The surface this binder covers on its target, a DUF4252 domain-containing protein from Sphingobium, spans several strands, a helical stretch and the loops around them. It mixes hydrophobic side chains with charged ones, so a partner has both shape and charge to match. The binder is a helical minibinder of 76 residues.

Target sequence: MQLTQIGLFVIGTLALVSCVQPQDDPANPPRLGQWHDRMMLTSIRLNDRALKEEEVPPQLRKIFDKFNKDDRYCGEPHPRDRGEMQALLNEKFARCELEQLTSEGAHVQVLVRCRPSGEQDDVLVTARGNGSLGPNYVTFDVDAIARVTEETGGNYLLVASGRREIIRTGDC

Starting binder: SAVSFADMSEEEQEDFLFNLFKALAKLDIDFAEDFIRDLTGDPEEGRRQAEEFKRLDPEAQRRVFRQYLRMLEAAA

Modelled complex:
Amino acid sequence: MQLTQIGLFVIGTLALVSCVQPQDDPANPPRLGQWHDRMMLTSIRLNDRALKEEEVPPQLRKIFDKFNKDDRYCGEPHPRDRGEMQALLNEKFARCELEQLTSEGAHVQVLVRCRPSGEQDDVLVTARGNGSLGPNYVTFDVDAIARVTEETGGNYLLVASGRREIIRTGDC
Amino acid sequence: SAVSFADMSEEEQEDFLFNLFKALAKLDIDFAEDFIRDLTGDPEEGRRQAEEFKRLDPEAQRRVFRQYLRMLEAAA
Repeated sequence: MQLTQIGLFVIGTLALVSCVQPQDDPANPPRLGQWHDRMMLTSIRLNDRALKEEEVPPQLRKIFDKFNKDDRYCGEPHPRDRGEMQALLNEKFARCELEQLTSEGAHVQVLVRCRPSGEQDDVLVTARGNGSLGPNYVTFDVDAIARVTEETGGNYLLVASGRREIIRTGDC
Repeated sequence: SAVSFADMSEEEQEDFLFNLFKALAKLDIDFAEDFIRDLTGDPEEGRRQAEEFKRLDPEAQRRVFRQYLRMLEAAA
């Protein structure tokens, strides 16, 4: 397993949190179909300073592009239950735990916690999602929160915030 | 509440971007490698420079980061 896994944890955790929900409303399941899945980073905060997407200098657009997603596919847009979501987390990422998955009607809250470096807590990533799902849409506001400690003892609290929209665009 | 990037001075903006780059590179060495690879067009150079960057002292890291910013401006 390469060092690439930490970056995949941060970016991938944002993507997966938007897809997680329990099946609490059988009258409102997502439909098999053609889906357009977009993930858009809206801001990055480092401690008490923030860079919003609309403020990004053109030469630094690539930083924000690492978090973006724009996919189209035929299928189901998300796992159907907690067990399927945990299985996807295990398949895609090491050392991630689905800590909260709650819903009321179409509204869903999710929390994932990852320790990609193992038991040593020098890197801890928490991903949080709040959103809605229906037969034709899945939308989430997502935060990925990472604590980064410098060797000299400085601490950074990095918060990447974004919005994920998965919209049904037709039949397959 | 957080201070917006647009409200920072030019020096504060550079400092914010430098510290952001360091934080992202520490979270994910591939972020730094990808950033440098995209900047230079050379996959092996990206990995090598990302690993070297982590070993530099803070003042040297800032000098290297300024060079990356100049290269981005020239490529714009």

Every structure and every change in binding here comes from computation, not measurement. Each step makes substitutions in the baseline, the best binder so far.

What is L20I/R47A likely to do to binding? L20, in the binder's first helix, rests against target I44, while R47 in the third helix has no lasting contact. The pair likely diminishes it. I20 no longer holds onto the target, and the binder shifts, bringing its L27 to target F93, A94 and C114. Isoleucine branches closer to the backbone than leucine and may fit less well, though R47A could contribute.

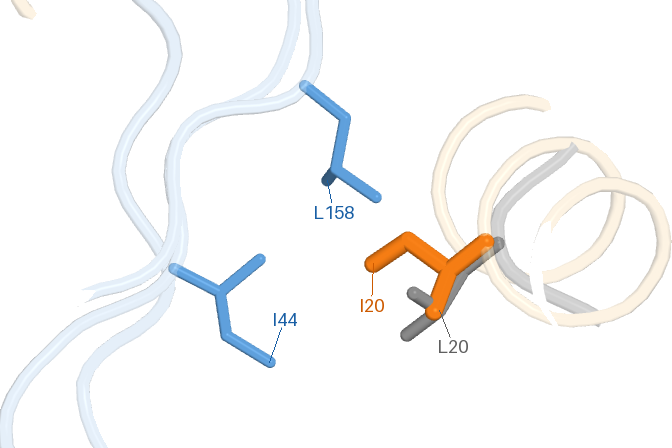
L20I near target I44 and L158, with the old binder laid onto the new pose, the old side chain gray, the new one orange and target residues blue. Dashes in these pictures mark polar contacts in a single prediction; the text counts only contacts that most of the models share.

What does M8Q/D28V/F31M do to the strength of the complex? The binder's M8 lies against target R49, D28 grazes target L3 and I6, and F31 in the second helix meets target I63. The prediction is a much weaker complex, with no reliable placement of the binder. Trading away two hydrophobic contact residues at once may be the cause.

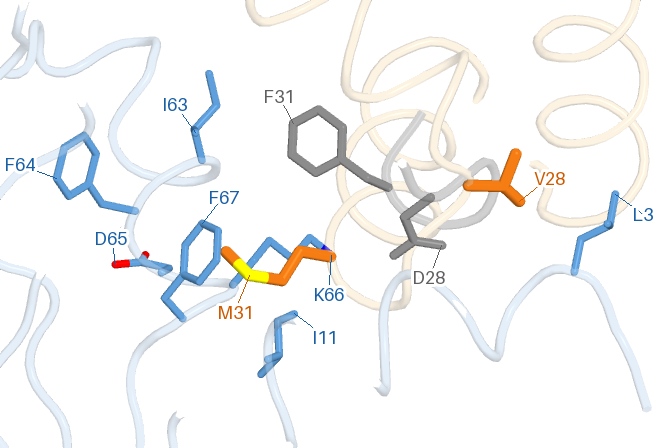
F31M and D28V, laid onto the earlier pose, near target L3, I63 and F67.

Is binding preserved with A2S/F5L/D38L? In the binder's opening loop, A2 touches target R45 and R49, and F5 pairs its backbone with target A50 while leaning on L51 and P57. D38, in the second helix, forms a salt bridge with target K66. No, predicted binding is sharply reduced, and the binder's position becomes uncertain. Leucine supplies neither a broad ring nor a charge, and either loss could matter.

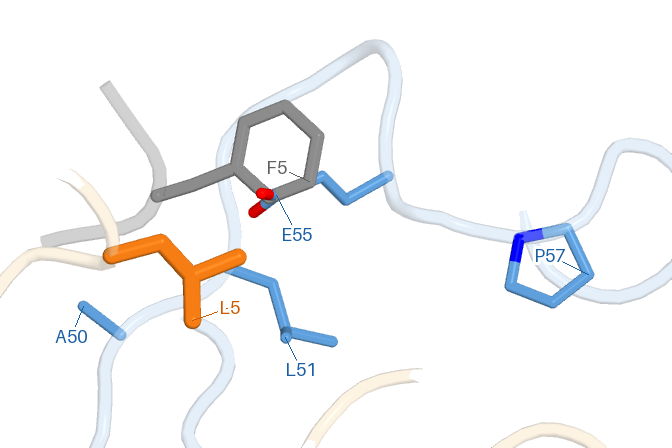
F5L beside target A50, L51, E55 and P57.

Is the binder worse after L27G/D38L, which replaces a first-helix leucine touching target V148 and the aspartate paired with target K66? Yes, it is predicted to bind far worse, and no clear binding mode emerges. Glycine removes the packing side chain and tends to loosen helices, which probably compounds the missing charge.

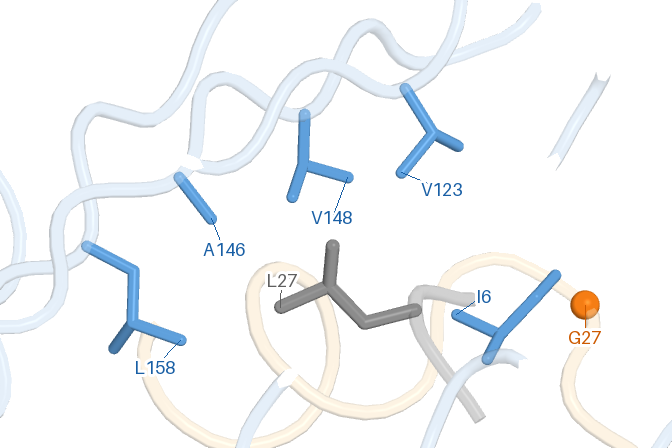
L27G, laid onto the earlier pose, near target V123, A146 and V148.

How is K22Y/L27W likely to affect binding? The binder's K22 forms a salt bridge with target E150, and L27 sits on target V148. It likely diminishes binding. W27 keeps that contact and reaches target I6, but Y22 only brushes target E150 and Y156, and the bridge from binder D38 to target K66 also goes. The added bulk apparently cannot repay the lost charge pairs.

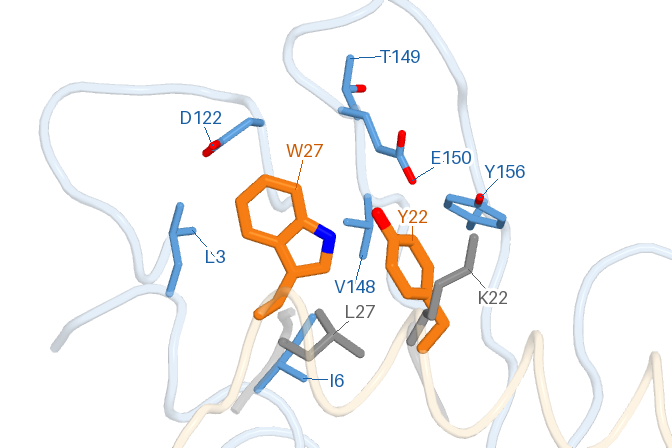
L27W and K22Y with target I6, V148, E150 and Y156.

What does M8F/L20K do to the complex, given that binder M8 touches target R49 and binder L20 touches target I44? It greatly weakens the modelled complex, leaving no trustworthy arrangement. A plausible reason is the cost of burying lysine's charge against a hydrophobic strand residue, although M8F is not tested alone.

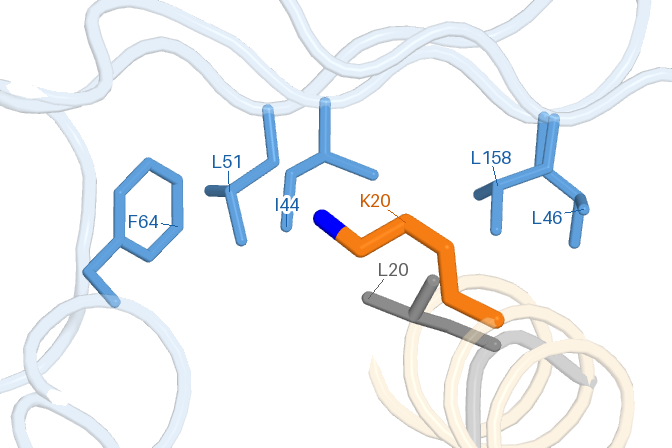
L20K, laid onto the earlier pose, among target I44, L46, F64 and L158.

Does binding hold up with M8W/K22L, which changes the binder's partners for target R49 and E150? No, it is predicted to fall. W8 still covers target R49, but the nearby binder residues V3 and S4 lose their hydrogen bonds to target D48, A50 and E55. L22 makes no salt bridge. Both a disturbed loop and the missing positive charge may be responsible.

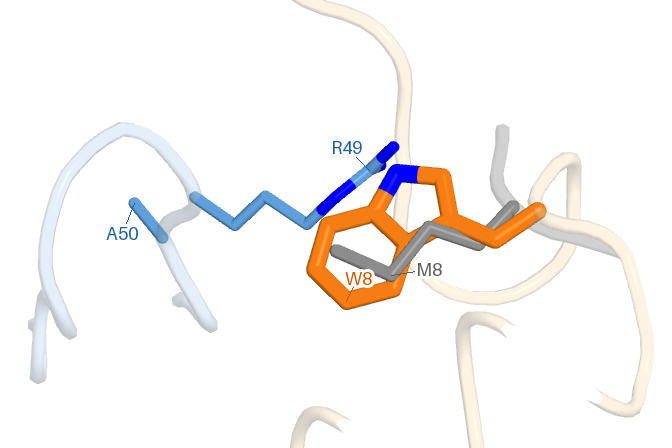
M8W next to target R49 and A50.

Is A6N/L17P/R47G a worse binder than the baseline? Binder A6 touches target E55 and hydrogen-bonds to it through the backbone, L17 meets target L60, and R47 has no regular partner. No, it is expected to bind about the same. N6 and P17 retain the old contacts, while gains and losses elsewhere seem to balance. Proline usually strains a helix, so its tolerance here is surprising. The substitutions are not kept.

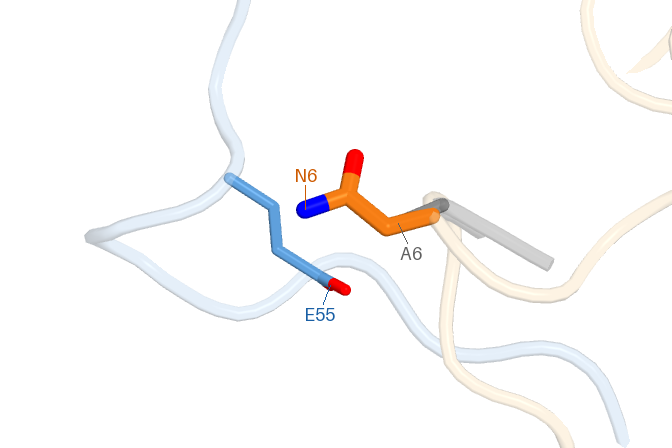
A6N beside target E55.

What is L17F/F31M/L69V likely to do? Binder L17 rests on target L60, F31 rests on target I63, and L69 in the fourth helix just reaches target L60. It likely diminishes binding severely, and the binder cannot be placed with confidence. All three face the same helical patch, which may be sensitive to shape even when the replacements stay hydrophobic.

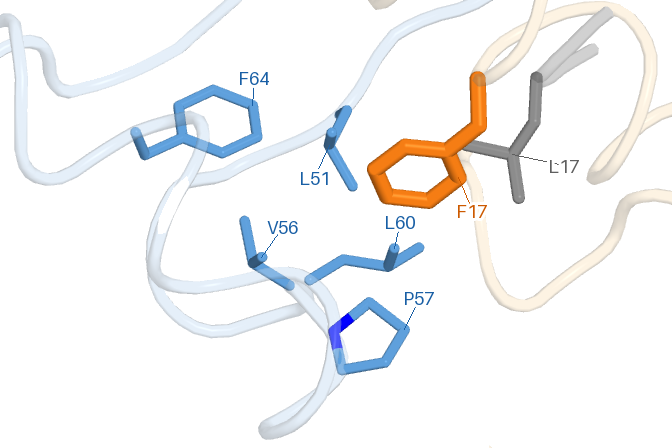
L17F near target L51, P57, L60 and F64.

What does S1A/A6I/L72M do to the strength of the complex? Binder S1 skims target D48, A6 contacts target E55, and L72 in the fourth helix lies against target Q59. Nothing notable, the prediction says, so the baseline stands. M72 adds target L60 to its contacts, while I6 stays against target E55 but, like binder S4, loses its hydrogen bond there. These effects may cancel.

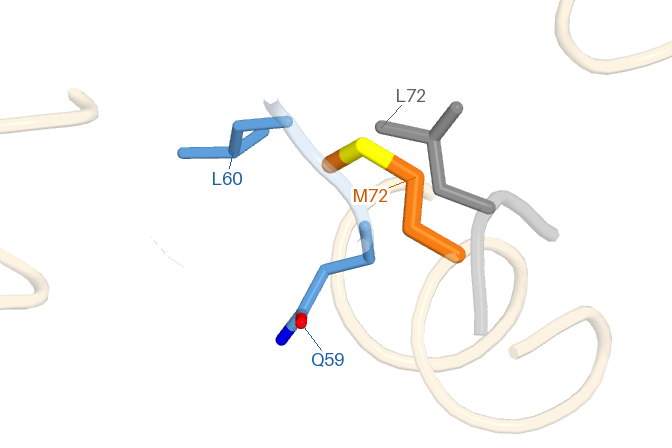
L72M with target Q59 and L60.

Is binding preserved with A2R/F5I/D38M? These binder positions meet target R45 and R49, the A50, L51 and P57 patch, and K66, respectively. No, computed binding drops steeply, with no dependable fit. Arginine beside target arginines, a lost aromatic ring and a lost salt bridge are all possible causes.

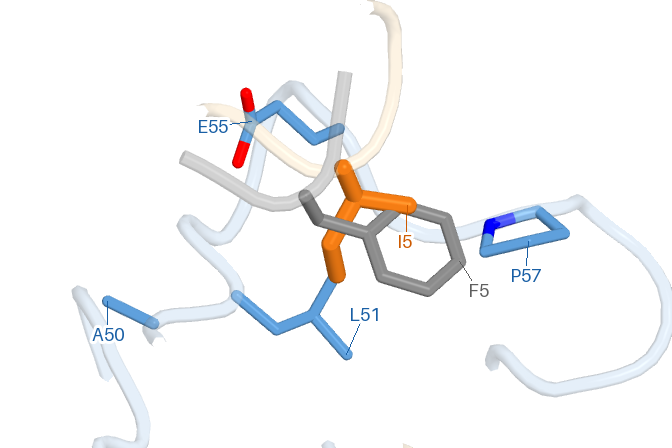
F5I, laid onto the earlier pose, near target A50, L51 and P57.

Does L27N/D38P make a worse binder, in place of the leucine on target V148 and the aspartate bridging to target K66? Yes, it is predicted to bind far worse, and its position is unresolved. Asparagine is a poor match for valine, and proline removes the charge and may also bend the second helix.

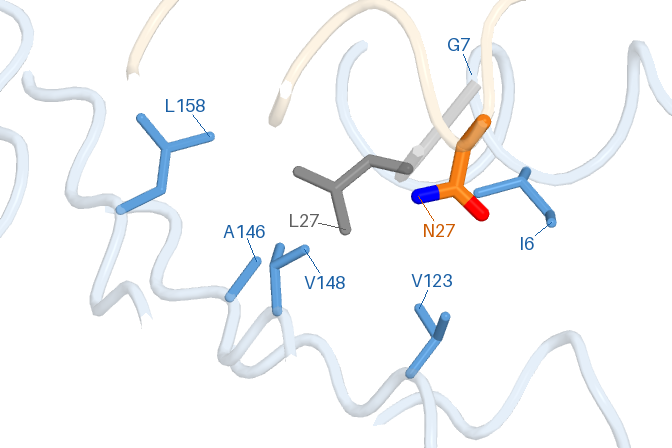
L27N, laid onto the earlier pose, near target V123, A146 and V148.

What is D30N/D38E likely to do to binding? Both sit in the binder's second helix, where D30 hardly reaches target L3 and D38 pairs with target K66. The pair likely enhances it and joins the baseline. N30 has no persistent contact, while E38 bridges to both K62 and K66 of the target. Glutamate's extra reach with the same charge is a likely reason, though D30N may share the credit.

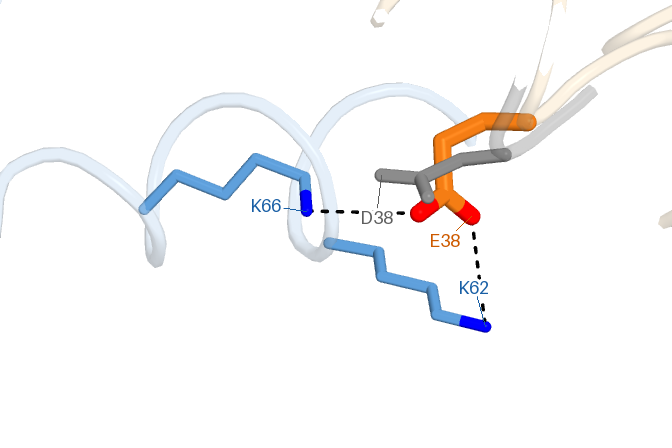
D38E with target K62 and K66.

What does V3I/N19H/R37E do to the complex? Binder V3 pairs its backbone with target D48 and A50, N19 touches and hydrogen-bonds to target Y156, and R37 has no stable contact. It strengthens the modelled complex, and all three substitutions carry forward. I3 and H19 keep the old interactions, and E37 stays unengaged. The gains lie elsewhere: binder D28 hydrogen-bonds to the backbone of target L8, F31 meets target F67, and E38 settles against target K62. The contacts do not reveal which substitution is responsible.

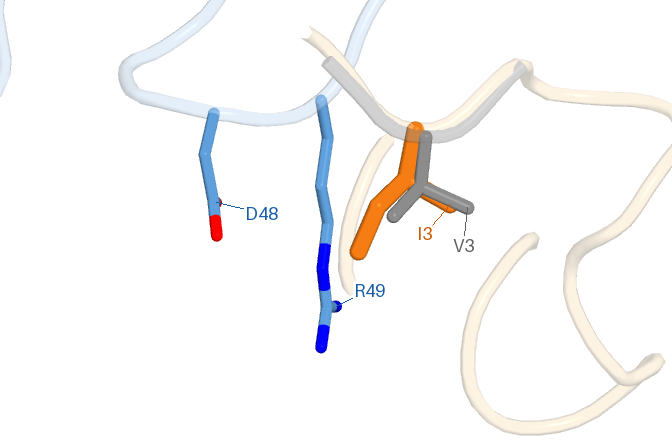
V3I beside target D48 and R49.

Is binding preserved with A2M/A25N/P58E? In the baseline, A2 touches target R45, A25 has no steady partner, and P58 in the fourth helix rests on target T152. No, predicted binding is reduced. M2 spreads across target R45, D48, R49 and A50. E58 hydrogen-bonds to target T152 but comes close to target E150, and repulsion between the two acids may outweigh the gains. Binder D28 also loses its bond to target L8.

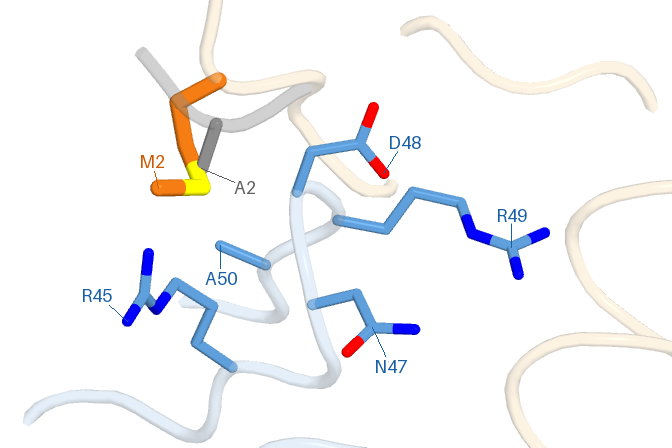
A2M near target R45, D48, R49 and A50.

Is the binder worse after D28L/A76S? Its loop residue D28 lies on target G7 and L8, bonding to the latter's backbone, and its terminal A76 touches target Q59. Yes, it is expected to bind far worse, with no convincing placement. Leucine's side chain cannot make that hydrogen bond and may suit the loop less well, though A76S could also count.

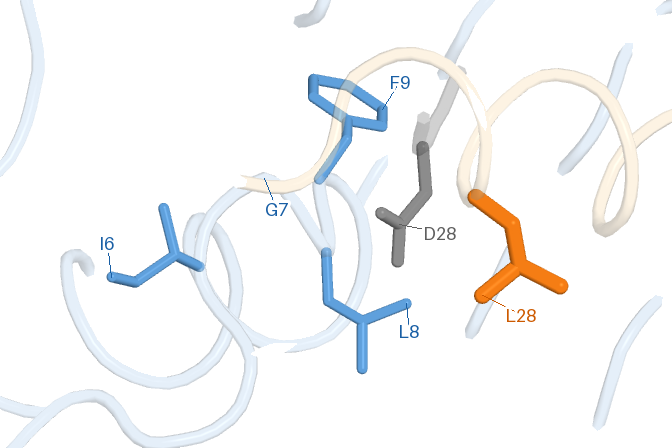
D28L, laid onto the earlier pose, beside target I6, G7, L8 and F9.

What is A2M/A6G likely to do, replacing the alanines that touch target R45 and E55? Likely nothing to predicted binding, and the baseline is unchanged. M2 again reaches target R45, D48, R49 and A50, while G6 keeps the backbone hydrogen bond to target E55 but loses the packing. Methionine's wider footprint either adds little or is offset by the losses.

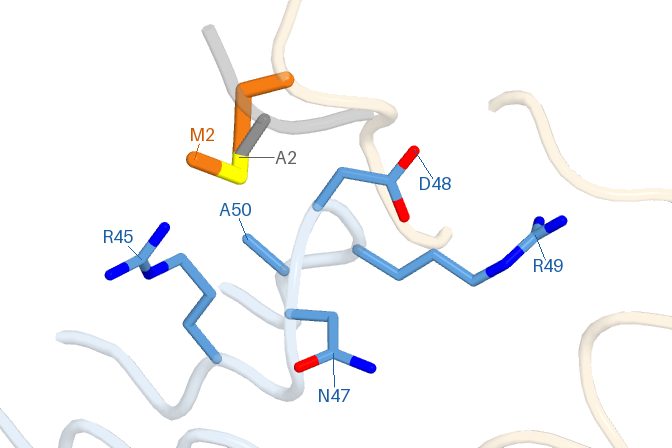
A2M with target R45, N47, D48, R49 and A50.

What does L27F/L72E do to the strength of the complex? Binder L27 now nestles against target V123, A146 and V148, and L72 against target Q59, L60 and I63. It is predicted to weaken the complex greatly. F27 keeps its partners and adds target L158, but E72 loses hold of the target, and binder F5 and A6 shed contacts too. A charge facing a largely hydrophobic patch is the likelier culprit, although the two substitutions are not separated.

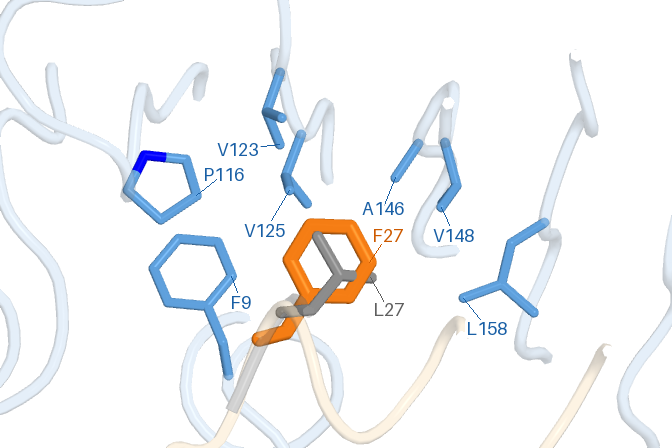
L27F among target V123, A146, V148 and L158.

The best design overall carries V3I/N19H/D30N/R37E/D38E and is predicted to bind far better than the start, with a confidently modelled interface.

Final binder: SAISFADMSEEEQEDFLFHLFKALAKLDINFAEDFIEELTGDPEEGRRQAEEFKRLDPEAQRRVFRQYLRMLEAAA

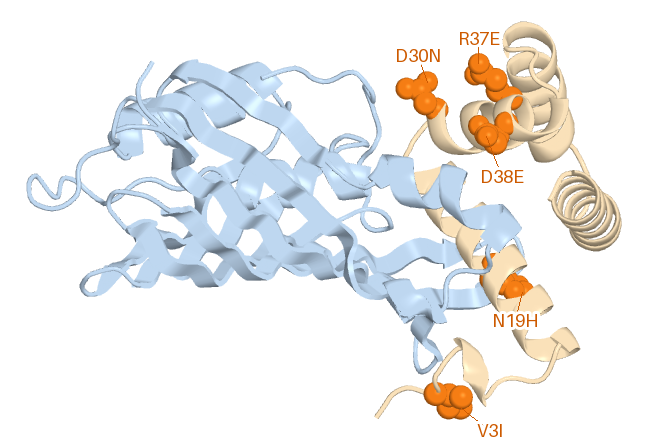
The whole final complex, with the target pale blue, the binder pale orange and the side chains that differ from the start as orange spheres.

The predictions favor a binder that pairs the backbone of positions 3 and 5 with target D48 and A50, then lays well-fitted hydrophobic side chains alongside. In the best design these are F5 and F16 around target L51, L20 on target I44, L27 on target V123, A146 and V148, and L17, F31, F35 and L72 along the target helix bearing L60, I63 and F67. Around them, the favored polar residues are a lysine at 22 for target E150, a hydrogen-bonding residue at 19 for target Y156, aspartate at 28 for the backbone of target L8, and an acid at 38, preferably glutamate, near target K62 and K66.

Binder position 6 appears forgiving. Since substitutions always come in groups, the warnings are inferences: avoid charges at 20 and 72, an acid at 58 near target E150, smaller side chains at 5, 27 and 31, and removing the charge at 22, 28 or 38.